# Nanobody mutations at an aspartate-centred site on muconolactone Delta-isomerase

A helical aspartate stands out at this site on muconolactone Delta-isomerase from Actinomycetota, where it is cradled by the CDR2 loop of a designed nanobody. All structures and changes in binding described here come from computation, not experiment.

Target sequence: MSMMEFMVLIKNTFPATGDKELLAKLTKEESARASVLADSGTIKKIWRRPGQKSNVGIWSALDATELHQAIASLPFFPWLEIEVWPLAEHPNDPKRYGDLK

Starting nanobody sequence: QVQLVETGGGLVQAGGSLRLSCAASGSGVSENNFGWFRQAPGKEREFVATIGARGRTTYYADSVKGRFTISRDNGKNMVYLQMHSLKPEDTAIYYCAARRGLLTTDAEQYHYWGQGTQVTVSS

This is the structural model for those sequences.
Amino acid sequence: MSMMEFMVLIKNTFPATGDKELLAKLTKEESARASVLADSGTIKKIWRRPGQKSNVGIWSALDATELHQAIASLPFFPWLEIEVWPLAEHPNDPKRYGDLK
Amino acid sequence: QVQLVETGGGLVQAGGSLRLSCAASGSGVSENNFGWFRQAPGKEREFVATIGARGRTTYYADSVKGRFTISRDNGKNMVYLQMHSLKPEDTAIYYCAARRGLLTTDAEQYHYWGQGTQVTVSS
């Protein structure tokens, strides 16, 4: 089974004036859910965008449907603005040079 | 492609212990989530335990919680099921299964399967 890779950009729009208890609860739950997704290899790498409530990550899933289910499983999902770019192999990927040995 | 071979099954007295092993080979073994499933005669295959690719997340069926432990050794490409306090109702063929990405307890969502190993628990 060949997995697809996706670039996923996420911006969290939870309001600054929102319920502090809900924010704390969702933050804890988000961290726990993200840990499971990382453990399974669904999230391969994730970066903070400096100065923003935003991140960019490389996600791996069998197809777009499984990717959506993984993203939708995030506790903050109702407040997330999400952009997804499917990624394909490129013939000039530097990894092709790593096959020399 | 992942190939899975289970070992460690056998006959054991109730209250006893067994450790099942699943030897995994092929490409990308360390990126797979693994599960153990079992099937008793005349019954549907049922979930026993699952472990994430990095070995930090585990789930267990209620019927085995506290008695069974799933673990993995990515250096050896081995997955284990340590079984304690075995009961006659644990008698079944036990299967190792693998898939990448989704960590699931649903047998239908696993892509690679071993041939199974028989566990028989006598009273």
């Amino acid at each position: 089974m060949s997995m697809m890779e996706f670039m996923v950009l996420i911006k969290n729009t939870f309001p600054a004036t929102g319920d502090k208890e809900l924010l704390a609860k969702l933050t804890k739950e988000e961290s726990a859910r993200a840990s499971v997704l990382a453990d399974s290899g669904t999230i391969k790498k994730i970066w903070r965008r400096p100065g923003q409530k935003s991140n960019v990550g490389i996600w791996s899933a069998l197809d777009a449907t499984e990717l959506h289910q993984a993203i939708a499983s995030l506790p903050f999902f109702p407040w997330l603005e999400i952009e997804v770019w499917p990624l394909a192999e490129h013939p000039n990927d530097p990894k092709r040079y790593g096959d020399l040995k | 492609q992942v190939q899975l071979v289970e070992t460690g099954g056998g006959l054991v007295q109730a209250g006893g212990s067994l450790r099942l092993s699943c030897a995994a080979s092929g490409s990308g073994v360390s990126e797979n989530n693994f599960g153990w499933f079992r099937q008793a005669p005349g019954k549907e295959r049922e979930f026993v335990a699952t472990i994430g690719a990095r070995g930090r997340t585990t789930y267990y069926a209620d019927s085995v919680k506290g008695r069974f432990t799933i673990s993995r050794d990515n250096g050896k490409n081995m997955v284990y099921l340590q079984m304690h306090s075995l009961k006659p109702e644990d008698t079944a063929i036990y299967y190792c299964a693998a898939r990448r990405g989704l960590l699931t307890t649903d047998a239908e969502q696993y892509h690679y399967w071993g041939q199974g190993t028989q566990v028989t628990v006598s009273s």

Residues are numbered sequentially along each chain, without an antibody numbering scheme. Binder residues 53 to 57 surround the aspartate, target Asp39, with hydrogen bonds, and binder Arg56 adds a salt bridge. In CDR1, Asn33 rests against target Ser40, while CDR3 reaches target Met1, Met3, Ser40, Thr42 and Glu66. Each candidate carries mutations in the binder and is compared with the template, the leading design at that point.

## Leu102Ser

With Leu102Ser, the predicted complex seems far more loosely bound. Leu102 in CDR3 only grazes target Thr42 and Glu66, yet the serine candidate cannot be placed reliably on the target. Such light contact hardly explains the loss, though leucine's nonpolar bulk may support the loop. Leu102 stays.

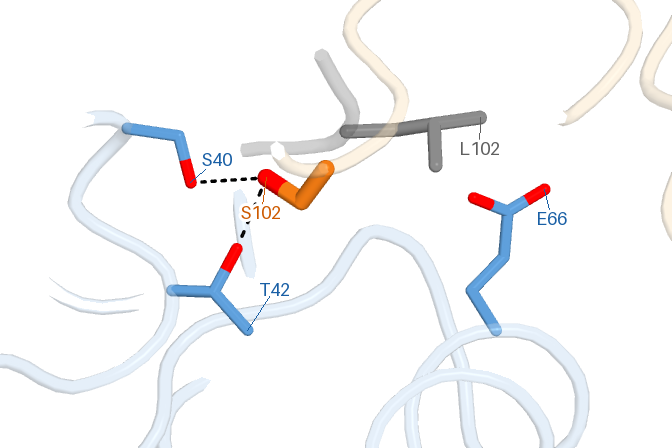
Leu102Ser is shown near target Ser40, Thr42 and Glu66, with the old side chain in gray, the new one in orange and target residues in blue. Only one of the repeated predictions is pictured each time, with dashes for its possible hydrogen bonds; the description keeps to bonds found in a majority of the models.

## Arg99Tyr

Bearing Arg99Tyr, the binder is predicted to bind much less strongly. Arg99 in CDR3 forms a salt bridge with target Glu66, which neutral tyrosine cannot reproduce. The candidate's position is uncertain, but losing that charge pair is a plausible cause. The template keeps Arg99.

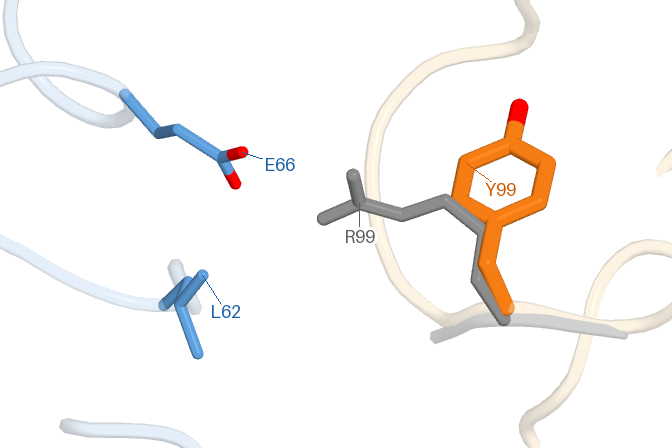
Arg99Tyr, laid onto the template's pose, is shown with target Leu62 and Glu66.

## Thr57Arg/Arg100Phe

Thr57Arg/Arg100Phe makes computed binding far worse. Thr57 in CDR2 lies against target Val36 and Asp39 and hydrogen-bonds to the aspartate. Arg100 in CDR3 contacts target Met3, close to the like charge of target Lys44. No dependable complex emerges, and the loss could stem from either the missing threonine hydroxyl or the new ring. Neither mutation is kept.

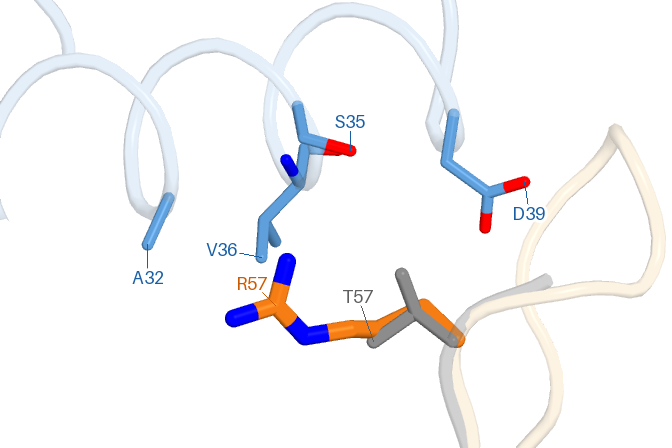
Thr57Arg, overlaid on the template's pose, is shown with target Ala32, Ser35, Val36 and Asp39.

## Glu31Arg/Arg100Gln

After Glu31Arg/Arg100Gln, predicted binding deteriorates. Glu31 in CDR1 just brushes target Ser40, and arginine reverses its charge. Glutamine removes the positive charge that binder Arg100 holds near target Lys44. The candidate's binding mode is unresolved and the two effects cannot be separated. The template is unchanged.

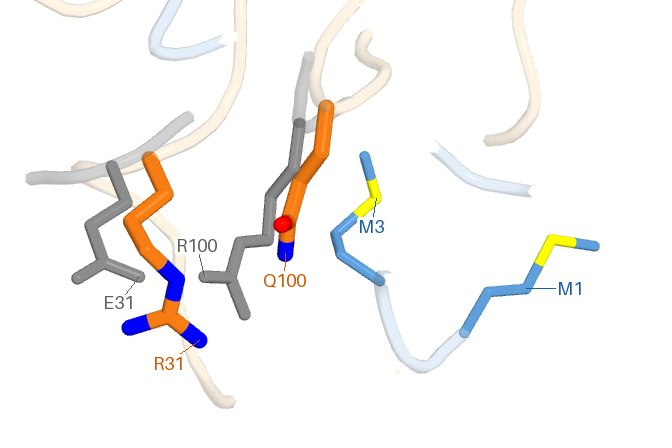
The Glu31Arg/Arg100Gln candidate is shown in close-up with target Met1 and Met3.

## Arg100Tyr

With Arg100Tyr, the modelled association seems to weaken sharply, and no trustworthy placement is found. This single mutation shows that an aromatic residue here can be costly even with binder Thr57 intact. A rigid ring may fit beside target Met3 less readily than a flexible chain does. Arg100 remains.

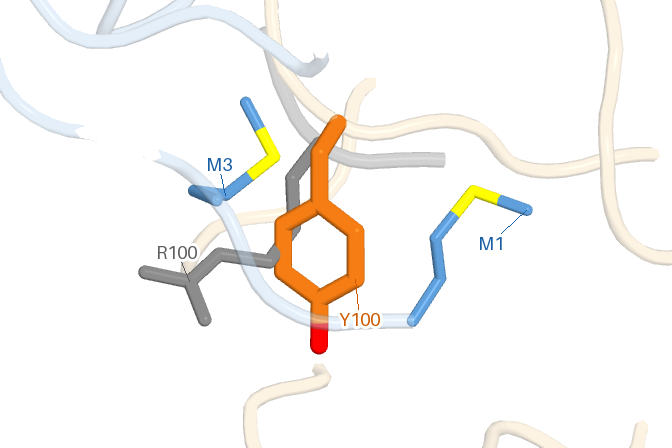
Arg100Tyr is shown beside target Met1 and Met3.

## Arg54Gly

After Arg54Gly, the predicted affinity is higher. Arg54 in CDR2 leans against target Asp39 but forms no salt bridge, and its hydrogen bonds to the aspartate come from the main chain. Glycine gives up the packing and preserves those bonds. Its conformational freedom may let the loop curl around Asp39 with less strain. This candidate becomes the template.

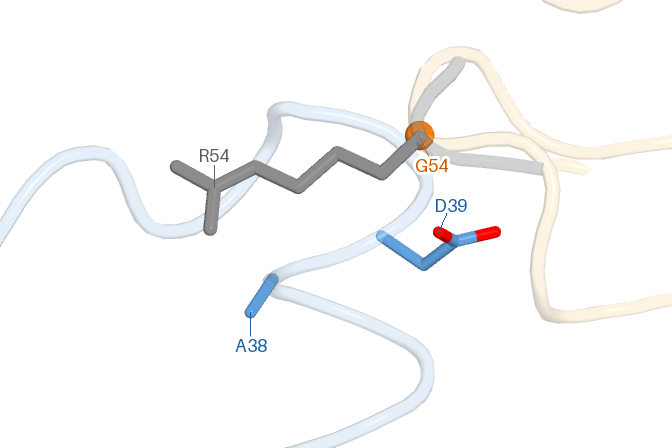
Arg54Gly is shown beside target Ala38 and Asp39.

## Leu102Val

With Leu102Val, the complex is predicted to be more loosely held. Leu102 rests against target Glu66 in the current template, and valine does the same, so the contacts leave the decline unexplained. Together with the larger loss for serine, it suggests that both length and nonpolar character matter here. Leu102 is retained.

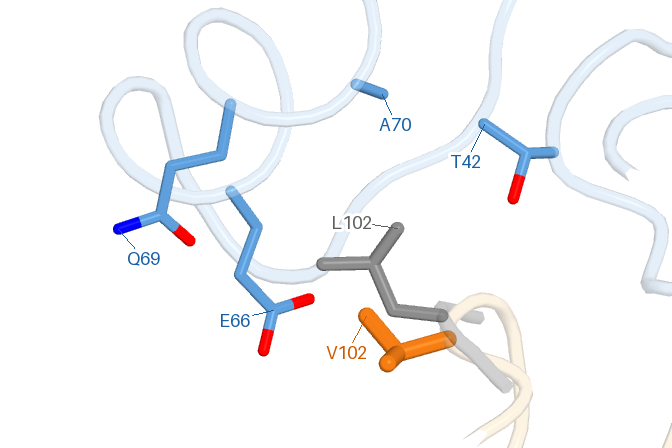
Leu102Val is shown with target Thr42, Glu66, Gln69 and Ala70.

## Gly52Tyr

The binder bearing Gly52Tyr is expected to bind far less strongly. Gly52 in CDR2 makes only marginal contact with target Asp39, and the tyrosine candidate has no well-defined position on the target. A large ring probably cannot fit where the loop approaches the helix so closely. The mutation is dropped.

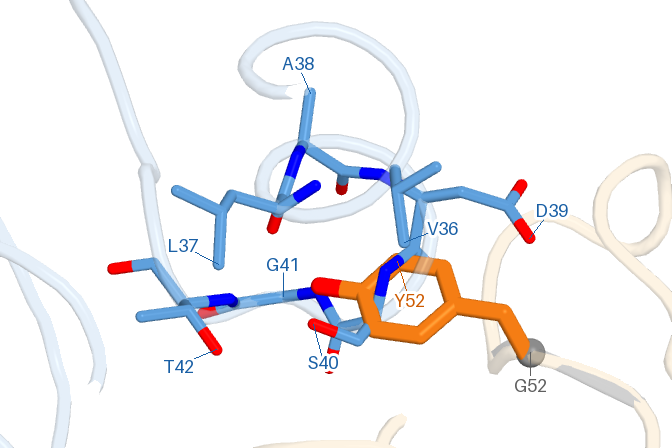
Gly52Tyr, laid onto the template's pose, is shown with target residues Val36 through Thr42.

## Gly54Arg/Arg99Lys

Gly54Arg/Arg99Lys makes predicted binding much worse. The restored Arg54 keeps the main-chain bonds to target Asp39, regains its packing there and hydrogen-bonds to the backbone of target Ala38. Binder Ala53 gains contact with target Ser40, and Lys99 still forms a salt bridge with target Glu66.

These contacts do not account for the loss. Undoing the favorable glycine probably contributes, and lysine may be a poorer partner for glutamate than arginine, but it is not tested alone. Gly54 and Arg99 both stay.

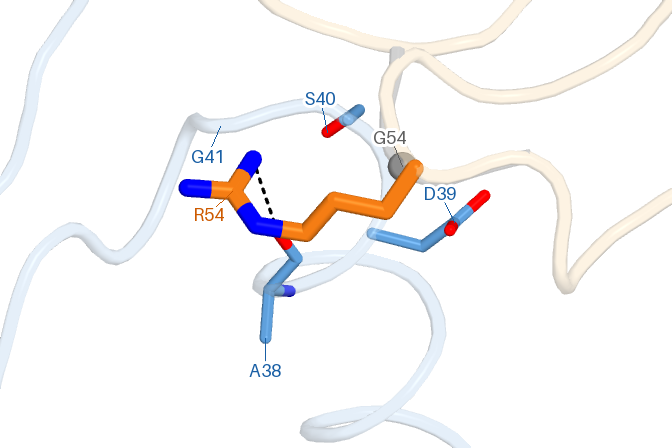
Gly54Arg is shown with target Ala38, Asp39, Ser40 and Gly41.

## Arg100Lys

After Arg100Lys, computed binding remains comparable. Lysine lies against target Met3 just as arginine does, suggesting that this contact depends on the flexible aliphatic stem and not on arginine's guanidinium tip. With no clear gain, the template stands.

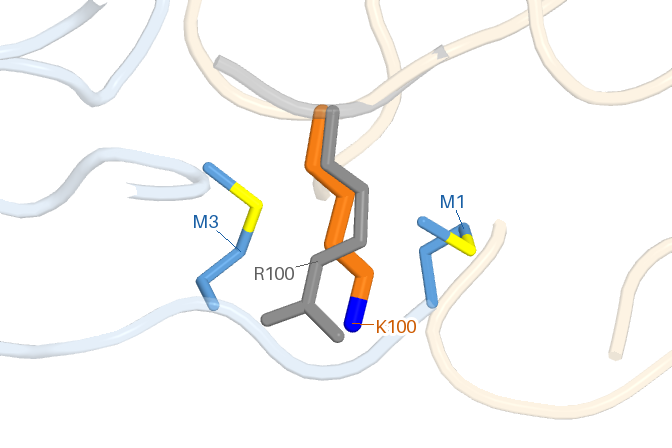
Arg100Lys is shown next to target Met1 and Met3.

## Gly101Asp

With Gly101Asp, the predicted association seems to deteriorate greatly. In this template, Gly101 of CDR3 sits at the edge of contact with target Met3, Ser40 and Thr42. The aspartate candidate cannot be positioned with confidence. Burying a carboxylate there, with no positive partner among those residues, is likely to be costly. The mutation is not kept.

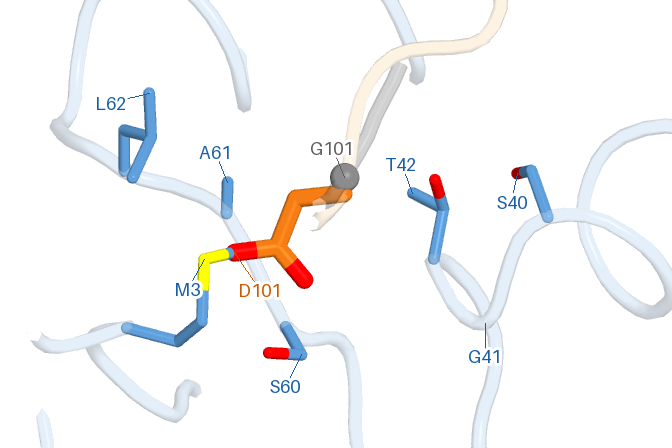
Gly101Asp, overlaid on the template's pose, is shown with target Met3, Ser40, Gly41, Thr42, Ser60, Ala61 and Leu62.

## Gly101Thr

After Gly101Thr, the computed affinity is higher. Where glycine makes only faint contact, threonine nestles against target Met3, Thr42, Ser60 and Ala61, with hydrogen bonds involving the backbone to target Ser40 and Thr42. Binder Asn33 also gains a hydrogen bond to the Ser40 backbone. A compact, neutral side chain with both a methyl and a hydroxyl appears to suit this partly polar recess. Thr101 joins Gly54 in the template.

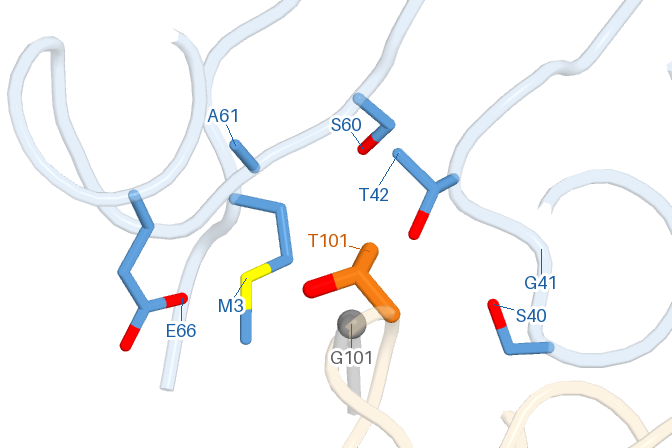
Gly101Thr is shown with target Met3, Ser40, Gly41, Thr42, Ser60, Ala61 and Glu66.

## Arg99Ser

With Arg99Ser, the modelled complex seems much more loosely bound, and its geometry is uncertain. Serine has neither the charge nor the reach to replace the salt bridge from binder Arg99 to target Glu66. The new contacts of Thr101 apparently cannot compensate, and Arg99 stays.

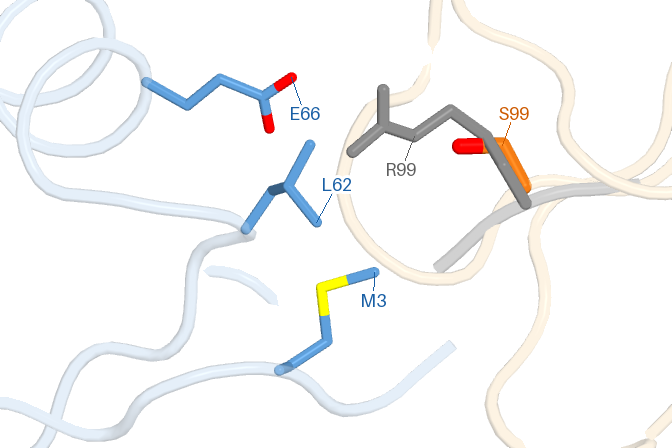
Arg99Ser, laid onto the template's pose, is shown with target Met3, Leu62 and Glu66.

## Glu31Trp

Carrying Glu31Trp, the binder is predicted to bind far less strongly. Glu31 lies at the fringe of the interface, skimming target Ser40 and Lys44, and the tryptophan candidate yields no reliable complex. These slight contacts explain little, although lost attraction to Lys44 or the bulk of the indole could contribute. Glu31 is retained.

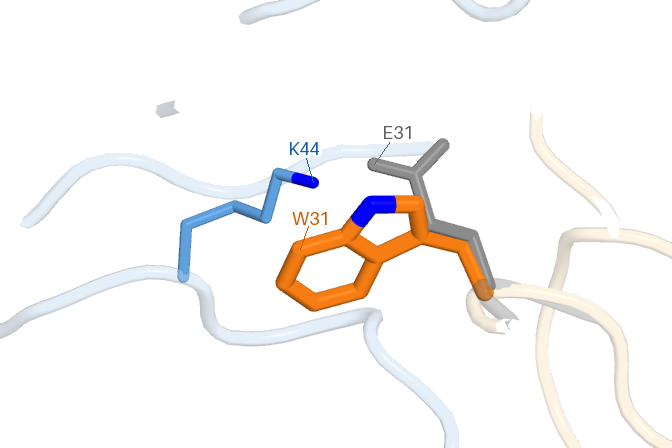
Glu31Trp, overlaid on the template's pose, is shown near target Lys44.

## Gly55Ser/Arg99Ile

Gly55Ser/Arg99Ile makes expected binding far worse and leaves the binder's placement in doubt. In the template, the Gly55 backbone hydrogen-bonds to target Asp39 and Arg99 pairs with target Glu66. Isoleucine cannot form that salt bridge, which could be explanation enough given the other results at position 99. The effect of Ser55 is therefore unknown, and neither mutation is adopted.

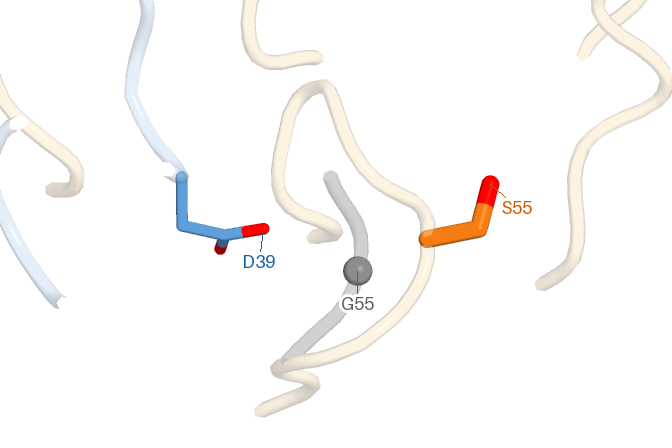
Gly55Ser is shown beside target Asp39.

## Gly52Ala/Arg100Gln

After Gly52Ala/Arg100Gln, predicted binding improves. Ala52 settles against target Asp39 and Ser40, extending glycine's marginal contact. Gln100 preserves the contact with target Met3 and removes the like charge near target Lys44. The gain comes although binder Gly55 loses its hydrogen bond to Asp39 and binder Thr57 no longer rests against that residue.

A methyl may fill a gap too small for tyrosine, and glutamine may ease repulsion. Neither can be credited alone, particularly as Gln100 also appears in the weaker candidate with Glu31Arg. Both mutations enter the template.

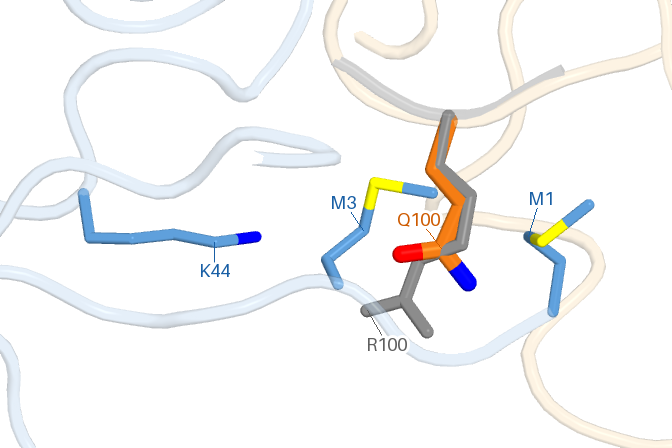
Arg100Gln is shown with target Met1, Met3 and Lys44.

## Arg99Ser alongside Ala52 and Gln100

With Arg99Ser in the updated template, the computed association again seems to deteriorate steeply, with no credible binding mode. Binder Arg99 still pairs with target Glu66 in this template, and the repeated result suggests that the latest mutations have not made that salt bridge dispensable. Arg99 remains.

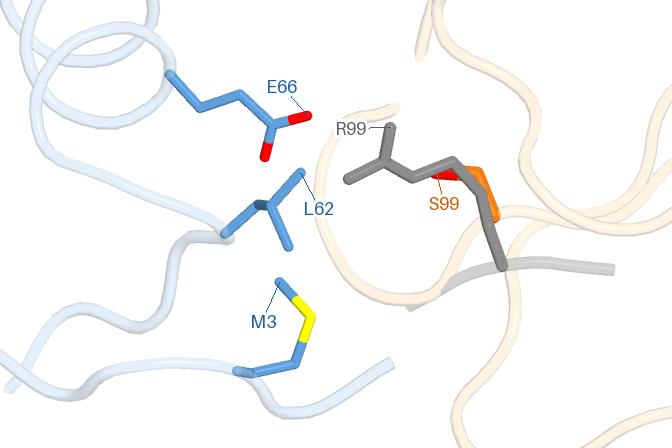
Arg99Ser is shown with target Met3, Leu62 and Glu66.

## Thr101Gly

After Thr101Gly, the predicted affinity is lower. Glycine keeps a backbone hydrogen bond to target Ser40 but loses the bond to target Thr42 and the packing against target Met3, Thr42, Ser60 and Ala61. The reversion indicates that threonine contributes in this background too, and Thr101 is kept.

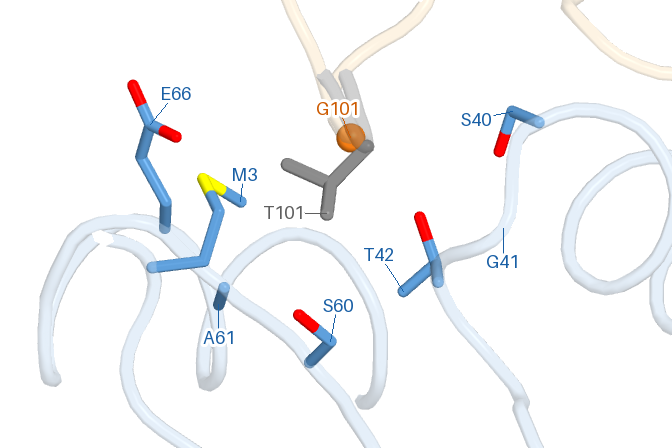
Thr101Gly is shown with target Met3, Ser40, Gly41, Thr42, Ser60, Ala61 and Glu66.

## The final design

The best design overall carries Gly52Ala/Arg54Gly/Arg100Gln/Gly101Thr. It is predicted to bind far better than the starting nanobody, and its interface is modelled with confidence.

Final nanobody sequence: QVQLVETGGGLVQAGGSLRLSCAASGSGVSENNFGWFRQAPGKEREFVATIAAGGRTTYYADSVKGRFTISRDNGKNMVYLQMHSLKPEDTAIYYCAARQTLLTTDAEQYHYWGQGTQVTVSS

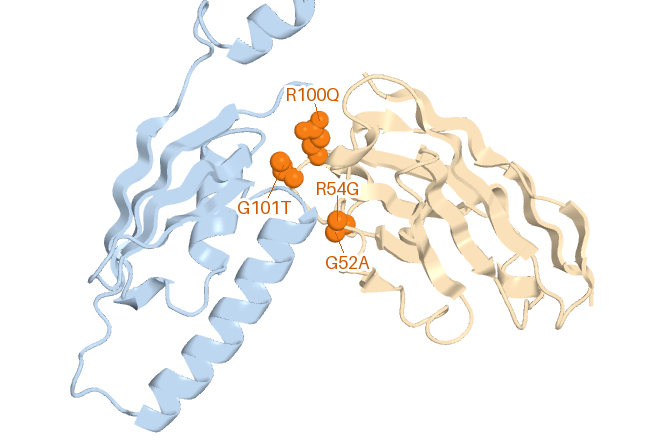
The whole final complex is shown with the target in pale blue, the binder in pale orange and the side chains that differ from the start as orange spheres.

## What the target wants from a binder

The predictions favor a compact CDR2 that grips target Asp39 largely through its backbone, with glycine at binder position 54 and a small residue at 52. Binder Arg56 and Thr57 add a salt bridge and hydrogen bonding there, although neither is tested alone.

In CDR3, they favor arginine at 99 opposite target Glu66, threonine at 101 in the recess by target Ser40 and Thr42, and leucine at 102. Position 100 accommodates a flexible chain against target Met3, whether arginine, lysine or, alongside Ala52, glutamine. Binder Asn33 at target Ser40, and binder His111 and Tyr112 at target Met1, complete the interface but are never varied.

The predictions argue against aromatic rings at binder positions 31, 52 and 100, a negative charge at 101, a shorter side chain at 102, and replacing Arg99, since every candidate lacking it fares far worse.